# Fitting a minibinder to a strand between helices

An exposed β-strand among nonpolar helices poses a mixed chemical problem: its backbone offers hydrogen bonds, while its surroundings offer greasy surface, and one partner has to suit both. Here that site belonged to a bacterial enoyl-CoA hydratase-related protein, and the partner was a 92-residue minibinder. All structures and effects on binding came from computation rather than experiment.

Target: MAPTPSGEAAWGFRRLPVPVIAAVSGHCPGGGLQIALAADFRITRPDATWSVLEGRWGIIPDMSGVQALSELVGIDVAKRLTMTADKITGARAQQIGLATELADDPVAAAFELADQLSARSPDALAATKRLFDGTWNRSARHTFARERWEQLPLLFGPNARRAREANARREVPEYLPGGRKITR

Starting binder: MIKNRVRLKAAELGFGPGFKLPIFVLLRNGGKLKPSVISFTSDDDDVDISVIDDDNVDIDVDDDNDTVTFKFYDDDDDDDVYEVTLKLFSSV

The two are predicted to dock like this:
């Protein structure tokens, strides 16, 4: 099996500096589950089917599934799901933390969440995603240092100013792409 | 309609019949976030990966059909290209 260039299966979605939403309906087993787990948010139908099926074939969820499961549920739940390859419903997935939200129409809910996120500064969203994903297994001291490192460029960048000014006028802010293209 | 479409052999590990998984990637466009939707669907033994009505995402598959690369074009600028590579088979 040839190695991938940037490595680890579905984890590339986690490295994107933009939000990623998975809309889950029907069956979401194995590799599909691992792709969904790499998204930042998972909106699922209550009657969807979720499973870590790799165990039924004597292999492991190696598209970053072990890391993703460990972040989202208790380690004993992650082991049980993976070792038994049991199916669970979308409703159960939400109860244990695998799915972020339930919706009868996950696609419509995903568009609604996208609209909400679109009202936020893209720079702040990217920094927030990097912070949570990059500090998961770090000490509090590392996390606090990373918080300051990410906050300083935002504070001195144009999009925080744009947000503050638009809010003072009770308007929806308009942001610069990437947060650095405006010159003073 | 559907532009960037790729059909791959079904991976028994997660792409059986009835599989549908739209992935929303919220790309930056003029200081706004605009979703690009990558749909993973499965029928019989094949997996379709498609992007609906969106010129900001390219799909490339290697010669062995075991990796898929998505290129995302952010802010309509060639310098703002992001890549995500998926390996569709387990390491065994």
């Amino acid at each position: 099996m040839a190695p991938t260039p940037s490595g680890e299966a579905a984890w590339g979605f986690r490295r994107l500096p933009v939000p990623v939403i998975a809309a889950v309906s029907g069956h979401c087993p194995g590799g599909g589950l691992q792709i969904a787990l790499a998204a930042d948010f998972r909106i699922t139908r209550p009657d969807a089917t979720w499973s870590v099926l790799e165990g039924r074939w004597g292999i492991i969820p190696d598209m970053s599934g072990v890391q993703a499961l460990s972040e989202l549920v208790g380690i004993d739940v992650a082991k049980r799901l993976t070792m038994t390859a049991d199916k669970i419903t979308g409703a159960r997935a939400q109860q244990i933390g695998l799915a972020t939200e339930l919706a009868d129409d996950p696609v419509a809910a995903a568009f609604e969440l996208a609209d909400q996120l679109s009202a936020r500064s893209p720079d702040a969203l990217a920094a927030t995603k990097r912070l949570f994903d990059g500090t998961w297994n770090r000490s509090a001291r590392h996390t606090f240092a990373r918080e300051r490192w990410e906050q300083l460029p935002l504070l001195f960048g144009p999009n925080a100013r744009r947000a503050r000014e638009a809010n003072a006028r009770r308007e929806v802010p308009e942001y610069l792409p990437g947060g650095r293209k405006i010159t003073r | 309609m559907i532009k960037n479409r790729v059909r791959l052999k079904a991976a028994e590990l997660g792409f059986g019949p009835g599989f549908k998984l739209p992935i929303f990637v919220l790309l930056r466009n003029g200081g706004k976030l605009k979703p690009s939707v990558i749909s993973f669907t499965s029928d019989d033994d094949d997996v379709d990966i498609s992007v609906i009505d969106d010129d900001n995402v390219d799909i490339d598959v290697d010669d062995d059909n075991d990796t898929v690369t998505f290129k995302f074009y952010d802010d309509d600028d060639d310098d703002d290209v992001y890549e995500v590579t998926l390996k569709l088979f387990s390491s065994v």

The starting binder laid its third strand alongside the target's Pro19 to Ala23. Each mutant was built on the running best and compared with it.

## The rim and the paired strand

Against the target, E12Y+D80F+K87E made for an essentially unchanged binder in the predictions. The binder's Glu12 had rested on target Trp57, whereas Tyr12 only grazed target Ile59. Phe80, like the aspartate before it, hardly reached the target. Binder position 87 traded packing on target Thr4 for a backbone hydrogen bond with Ala9. These peripheral contacts seemed exchangeable, and the starting design stayed.

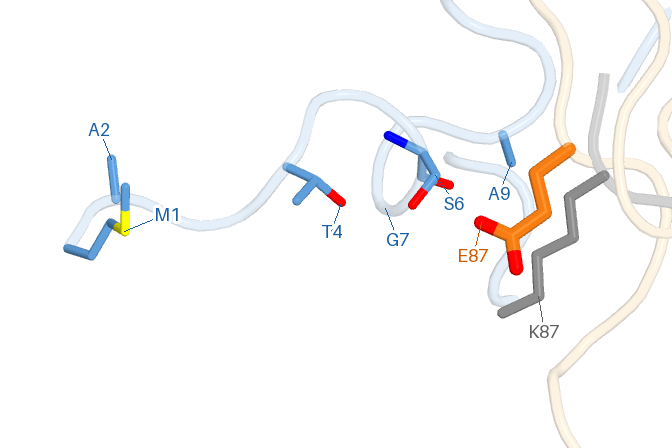
K87E near target Thr4 and Ala9, with the old side chain gray, the new one orange and target residues blue. The close-ups each come from a single predicted structure, whose polar contacts are dashed; a bond that most other predictions lack is treated as absent in the text.

The F24A+R28Q+S91Y mutant was predicted to be a weaker binder than the running best, and was dropped. The binder's Phe24 had covered target Ile21, Val107, Ala110 and Phe111. Alanine kept the backbone hydrogen bond to Ile21 but none of that packing. Binder Gln28 also gave up arginine's hydrogen bonds to the target backbone at Pro17 and Pro122, finding Gly178 instead, while position 91 remained uninvolved. Uncovering the hydrophobic patch was a plausible cause, though it was not tested alone.

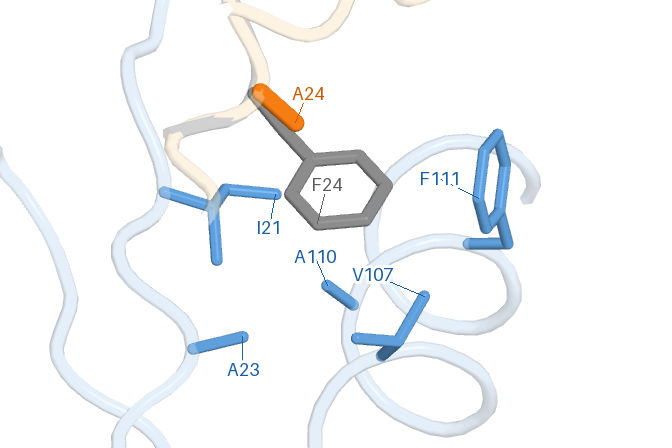
F24A beside target Ile21, Val107, Ala110 and Phe111.

Owing to E12A+I23S, the modeled complex weakened greatly, and this mutant was discarded. The binder's Ile23 had nestled against target Phe13, Ala22 and Ile35. Small, polar serine made only a backbone hydrogen bond with target Ala23, and the whole binder shifted. Binder Ala12 lost target Trp57, but so had Tyr12 without evident cost, which pointed to the vacated nonpolar pocket as the likelier problem.

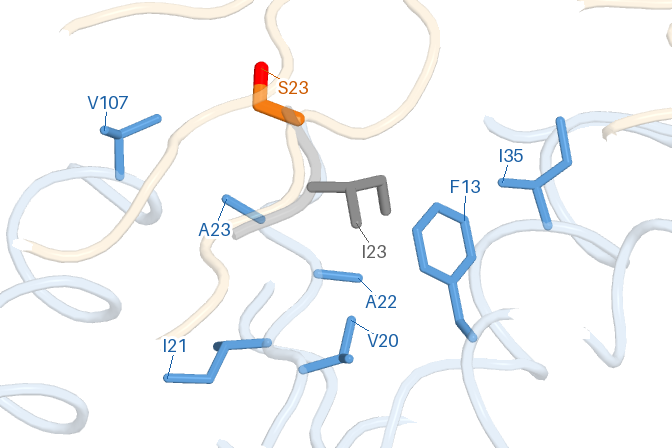
I23S among target Phe13, Ala22, Ala23 and Ile35.

The modeled complex suggested that F19M+F24Y+K32A, versus the running best, did not appreciably change binding, so it was not kept. Binder Met19 only brushed the target around Pro29 and Gly32, where phenylalanine had packed, and Ala32 lost a faint contact with target Ser118. Binder Tyr24 released target Val107 but still covered Ile21, Ala110 and Phe111, consistent with either aromatic ring suiting this patch.

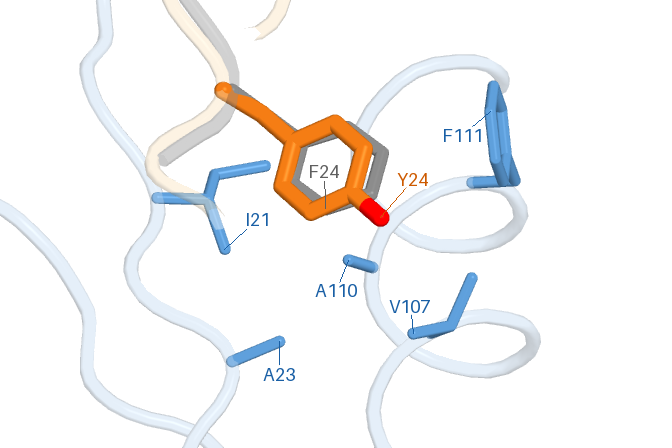
F24Y beside target Ile21, Ala110 and Phe111.

F15M+P22T+D66K likely favored complex formation, by prediction, and became the running best. Binder Thr22 preserved proline's backbone hydrogen bond with target Ala23, while its packing moved from Ala23 to Val107. Met15 touched target Gly31, Gly32 and Ile35 more lightly than phenylalanine had, and position 66 stayed out of contact. New backbone hydrogen bonds joined binder Gly14, Gly18 and Lys20 to target Gly31, His27 and Ser25, respectively. Threonine suits a strand better than proline and may have eased this longer pairing, but no swap was isolated.

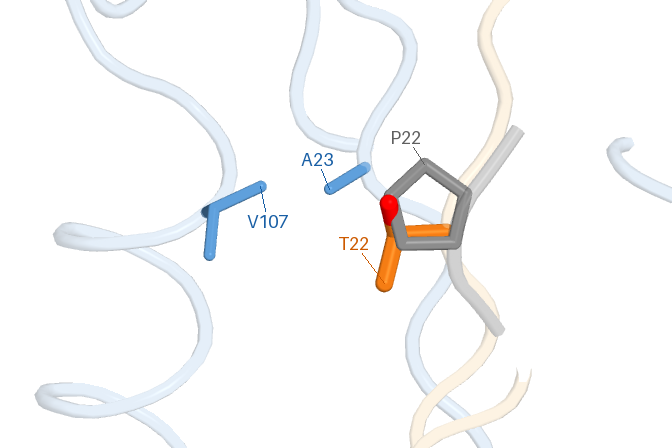
P22T beside target Ala23 and Val107.

## Around the target's glycine-rich turn

When F19Y+L86Y was introduced into the running best, predicted binding held steady, and nothing was carried forward. Binder Tyr19 retained phenylalanine's packing on target Pro29 and Gly32, lost Cys28, and hydrogen-bonded to the Gly32 backbone. Binder Tyr86 bonded to the target's Ala9 backbone and packed on Ala9, Phe13 and Ile35, where leucine had met Ala10 and Ile35. The new hydrogen bonds may merely have repaid the cost of displacing water.

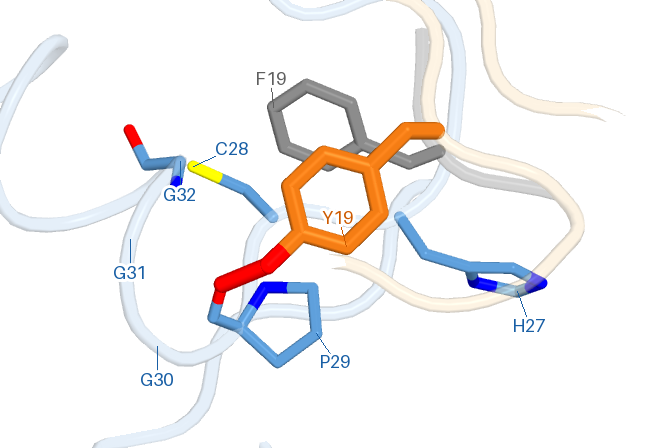
F19Y beside target Cys28, Pro29 and Gly32.

## The target's tail and the central pocket

Against the target, S39A+D80N made for a computed binder much like the running best, which stayed. Binder position 39 had no lasting contact either way. Neutralizing binder Asp80 removed its salt bridge with target Lys181, suggesting that this pair contributed little, as is common for charges exposed to water.

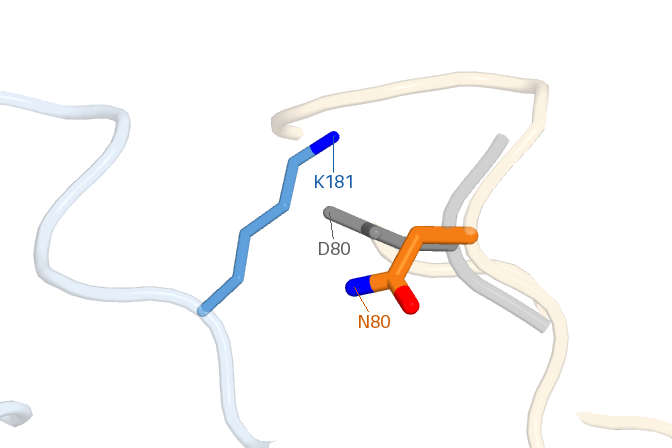
D80N near target Lys181.

The G18N+I23L mutant was predicted to bind about as well as the running best, and was set aside. Binder Asn18 kept glycine's backbone hydrogen bond with target His27 and added packing there. Binder Leu23 met the same target Phe13, Ala22 and Ile35 as isoleucine, so nonpolar bulk apparently mattered more than the position of the branch.

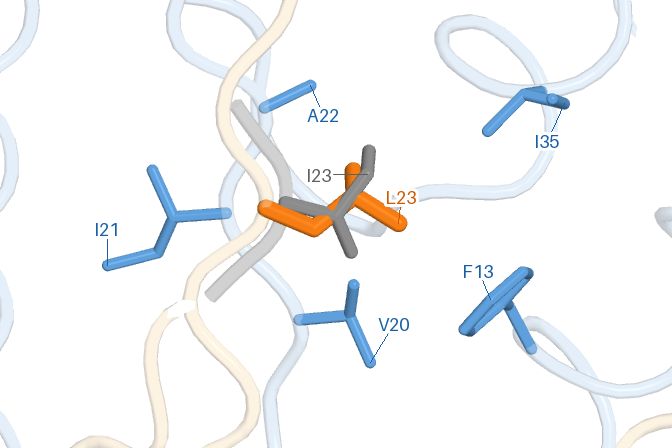
I23L among target Phe13, Ala22 and Ile35.

With R28L+L86I+F89I, the complex was predicted to hold together much as before, leaving the running best in place. The binder's Arg28 had hydrogen-bonded to the target's Pro122 backbone and formed a salt bridge with Asp123. Leucine instead lay against target Tyr175, Leu176 and Pro177. Binder Ile86 kept target Ile35 but lost Ala10, and Ile89 lost phenylalanine's contact with target Met63. Fresh nonpolar packing may have offset these losses.

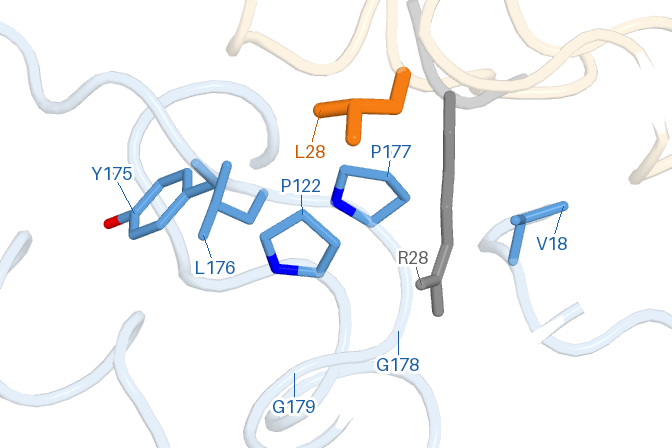
R28L near target Pro122, Tyr175, Leu176 and Pro177.

The modeled complex suggested that P17Q+R28L left binding about where it was, and it was not adopted. Binder Gln17 skimmed target His27 just as proline had. Binder Leu28 again gave up the salt bridge, this time packing on target Pro122, Pro177 and Arg180. A positive charge therefore seemed dispensable at this proline-lined spot.

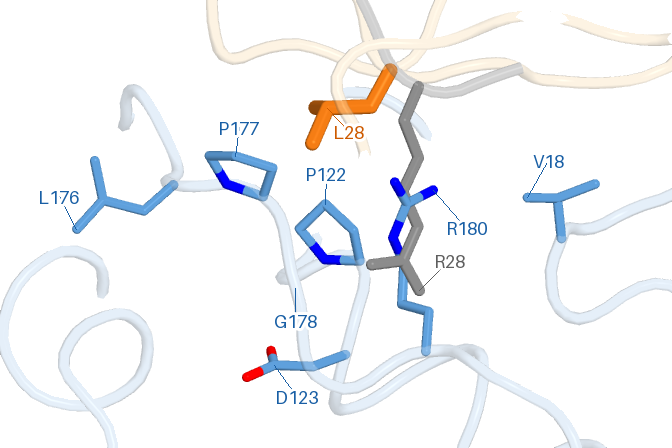
R28L near target Pro122, Asp123, Pro177 and Arg180.

## The strand edge at the target's His27

P17L+G18H was predicted to disfavor complex formation, and was rejected. Binder Leu17 lost proline's light touch on target His27. Binder His18 merely grazed that residue, without the backbone hydrogen bond that both glycine and asparagine had made. The backbone bond between binder Lys20 and target Gly26 also disappeared. The pairing seemed to have frayed, though either swap could have been responsible.

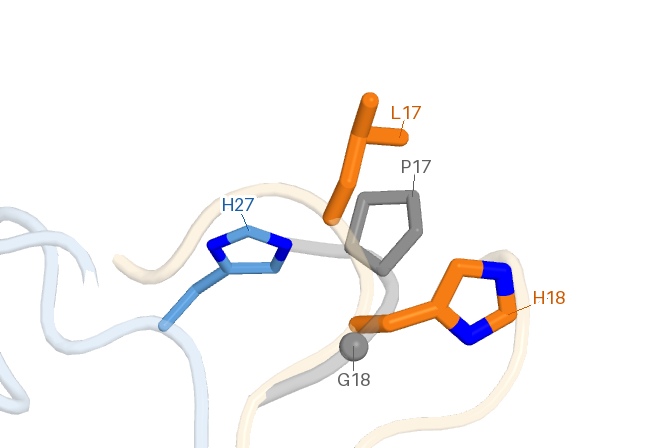
G18H and P17L near target His27.

When F19T+D74E was introduced, predicted binding improved, making this mutant the running best. The binder's Phe19 had packed on target Cys28, Pro29 and Gly32, while threonine only brushed His27 and Pro29. Binder position 74 exchanged a faint contact with target Lys181 for one with Val18. Elsewhere, binder Lys20 gained a backbone hydrogen bond with target His27. Threonine's preference for strands may have helped, but the contacts did not clearly explain the gain or assign it to either swap.

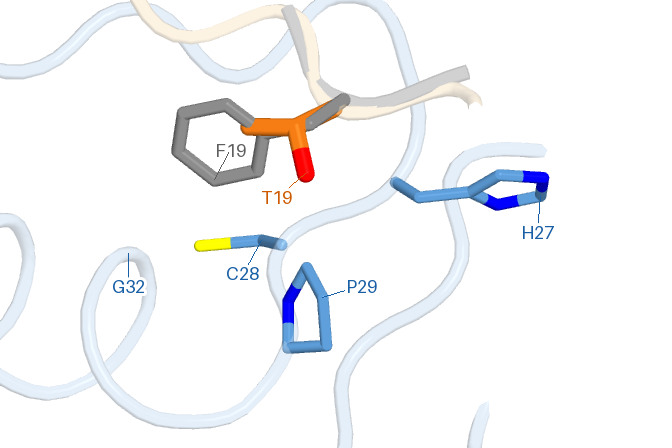
F19T beside target His27, Cys28, Pro29 and Gly32.

## The helical walls and the strand's flanks

Against the target, G14N+I23F made for no real change in predicted binding, and was not retained. Binder Asn14 kept glycine's backbone hydrogen bond with target Gly31, added one to Glu54 and leaned on Trp57. Binder Phe23 kept isoleucine's partners and also reached target Val20, Ala36 and Ala39. Meanwhile, binder Val25 lost target Phe13, and Lys20 lost its His27 bond. The pocket evidently had room for a ring, although neighboring losses may have canceled any benefit.

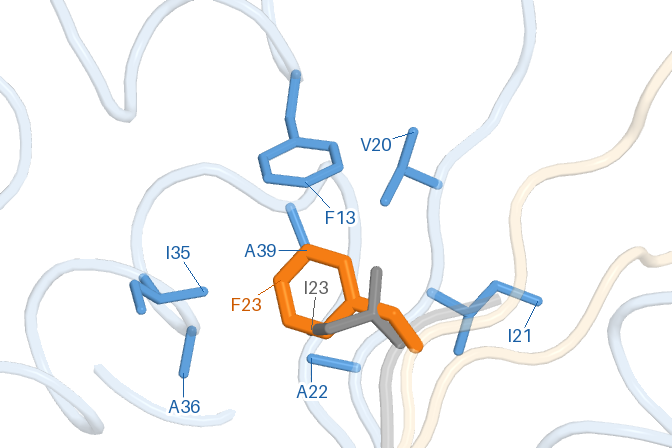
I23F among target Phe13, Val20, Ala22, Ile35, Ala36 and Ala39.

The V81I+L86M mutant was no different from the running best in computed binding, and was passed over. Binder position 81 stayed clear of the target. Binder Met86 kept leucine's packing on target Ala9 and Ala10 and extended to Ile35. Together with the tyrosine and isoleucine results, this suggested a surface undemanding about side-chain shape.

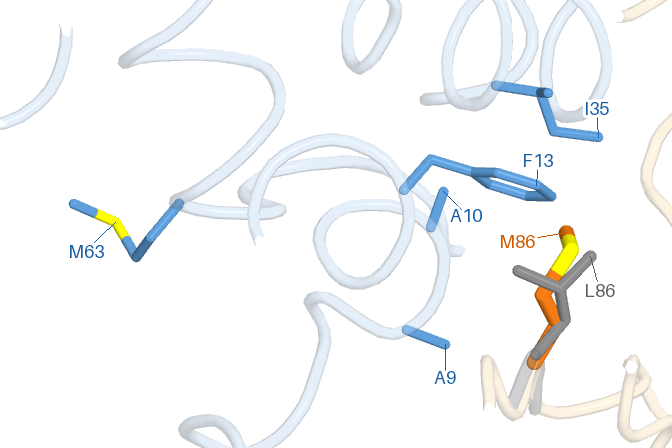
L86M beside target Ala9, Ala10 and Ile35.

With K20R+R28I+E83Q, the modeled complex stayed about as stable as before, so these swaps were not kept. Binder Arg20 preserved lysine's backbone hydrogen bonds with target Ser25 and His27, while the Gly26 bond gave way to packing. Binder Ile28 lost arginine's bond to the target's Pro17 backbone but still covered Pro122 and Pro177, much as leucine could. Position 83 made no lasting contact in either form.

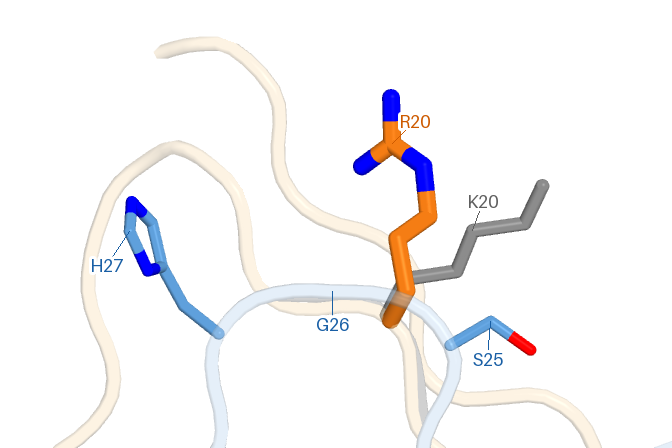
K20R beside target Ser25, Gly26 and His27.

## What this target wants from a binder

The best design overall carried F15M+P22T+D66K and F19T+D74E, and was predicted to bind better than the start, with a confidently modeled interface.

Final binder: MIKNRVRLKAAELGMGPGTKLTIFVLLRNGGKLKPSVISFTSDDDDVDISVIDDDNVDIDVDDDNKTVTFKFYEDDDDDDVYEVTLKLFSSV

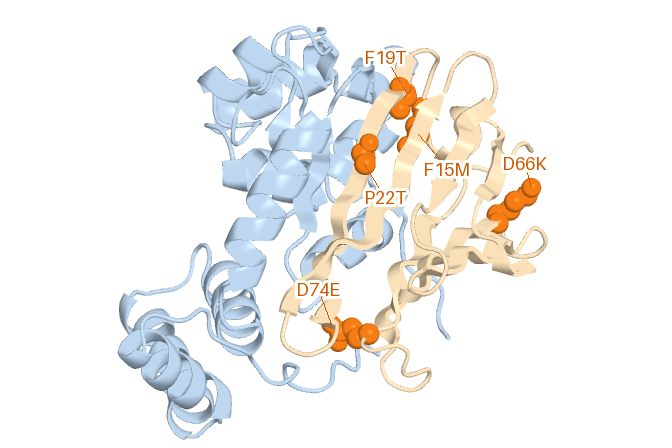
The final complex, with the target pale blue, the binder pale orange and side chains that differ from the start as orange spheres.

The predictions favored an extended backbone pairing, with binder residues 18, 20, 22, 24 and 26 hydrogen-bonded along the target from His27 to Pro19. Threonines at binder positions 19 and 22 each accompanied a gain, though always alongside other swaps.

They also favored nonpolar cover on both faces of that strand. Binder position 23 suited a bulky hydrophobe (isoleucine, leucine or phenylalanine) against target Phe13, Ala22 and Ile35. Position 24 suited an aromatic ring against target Ile21, Ala110 and Phe111. Binder Leu21, Val25, Leu26, Leu33 and Val84 extended this cover but were never varied.

Binder positions 28 and 86 tolerated several side chains, and rim salt bridges appeared expendable. The predictions argued against small or polar residues at 23, removing the ring at 24, and swaps at 17 and 18 that disrupted the backbone pairing with target His27.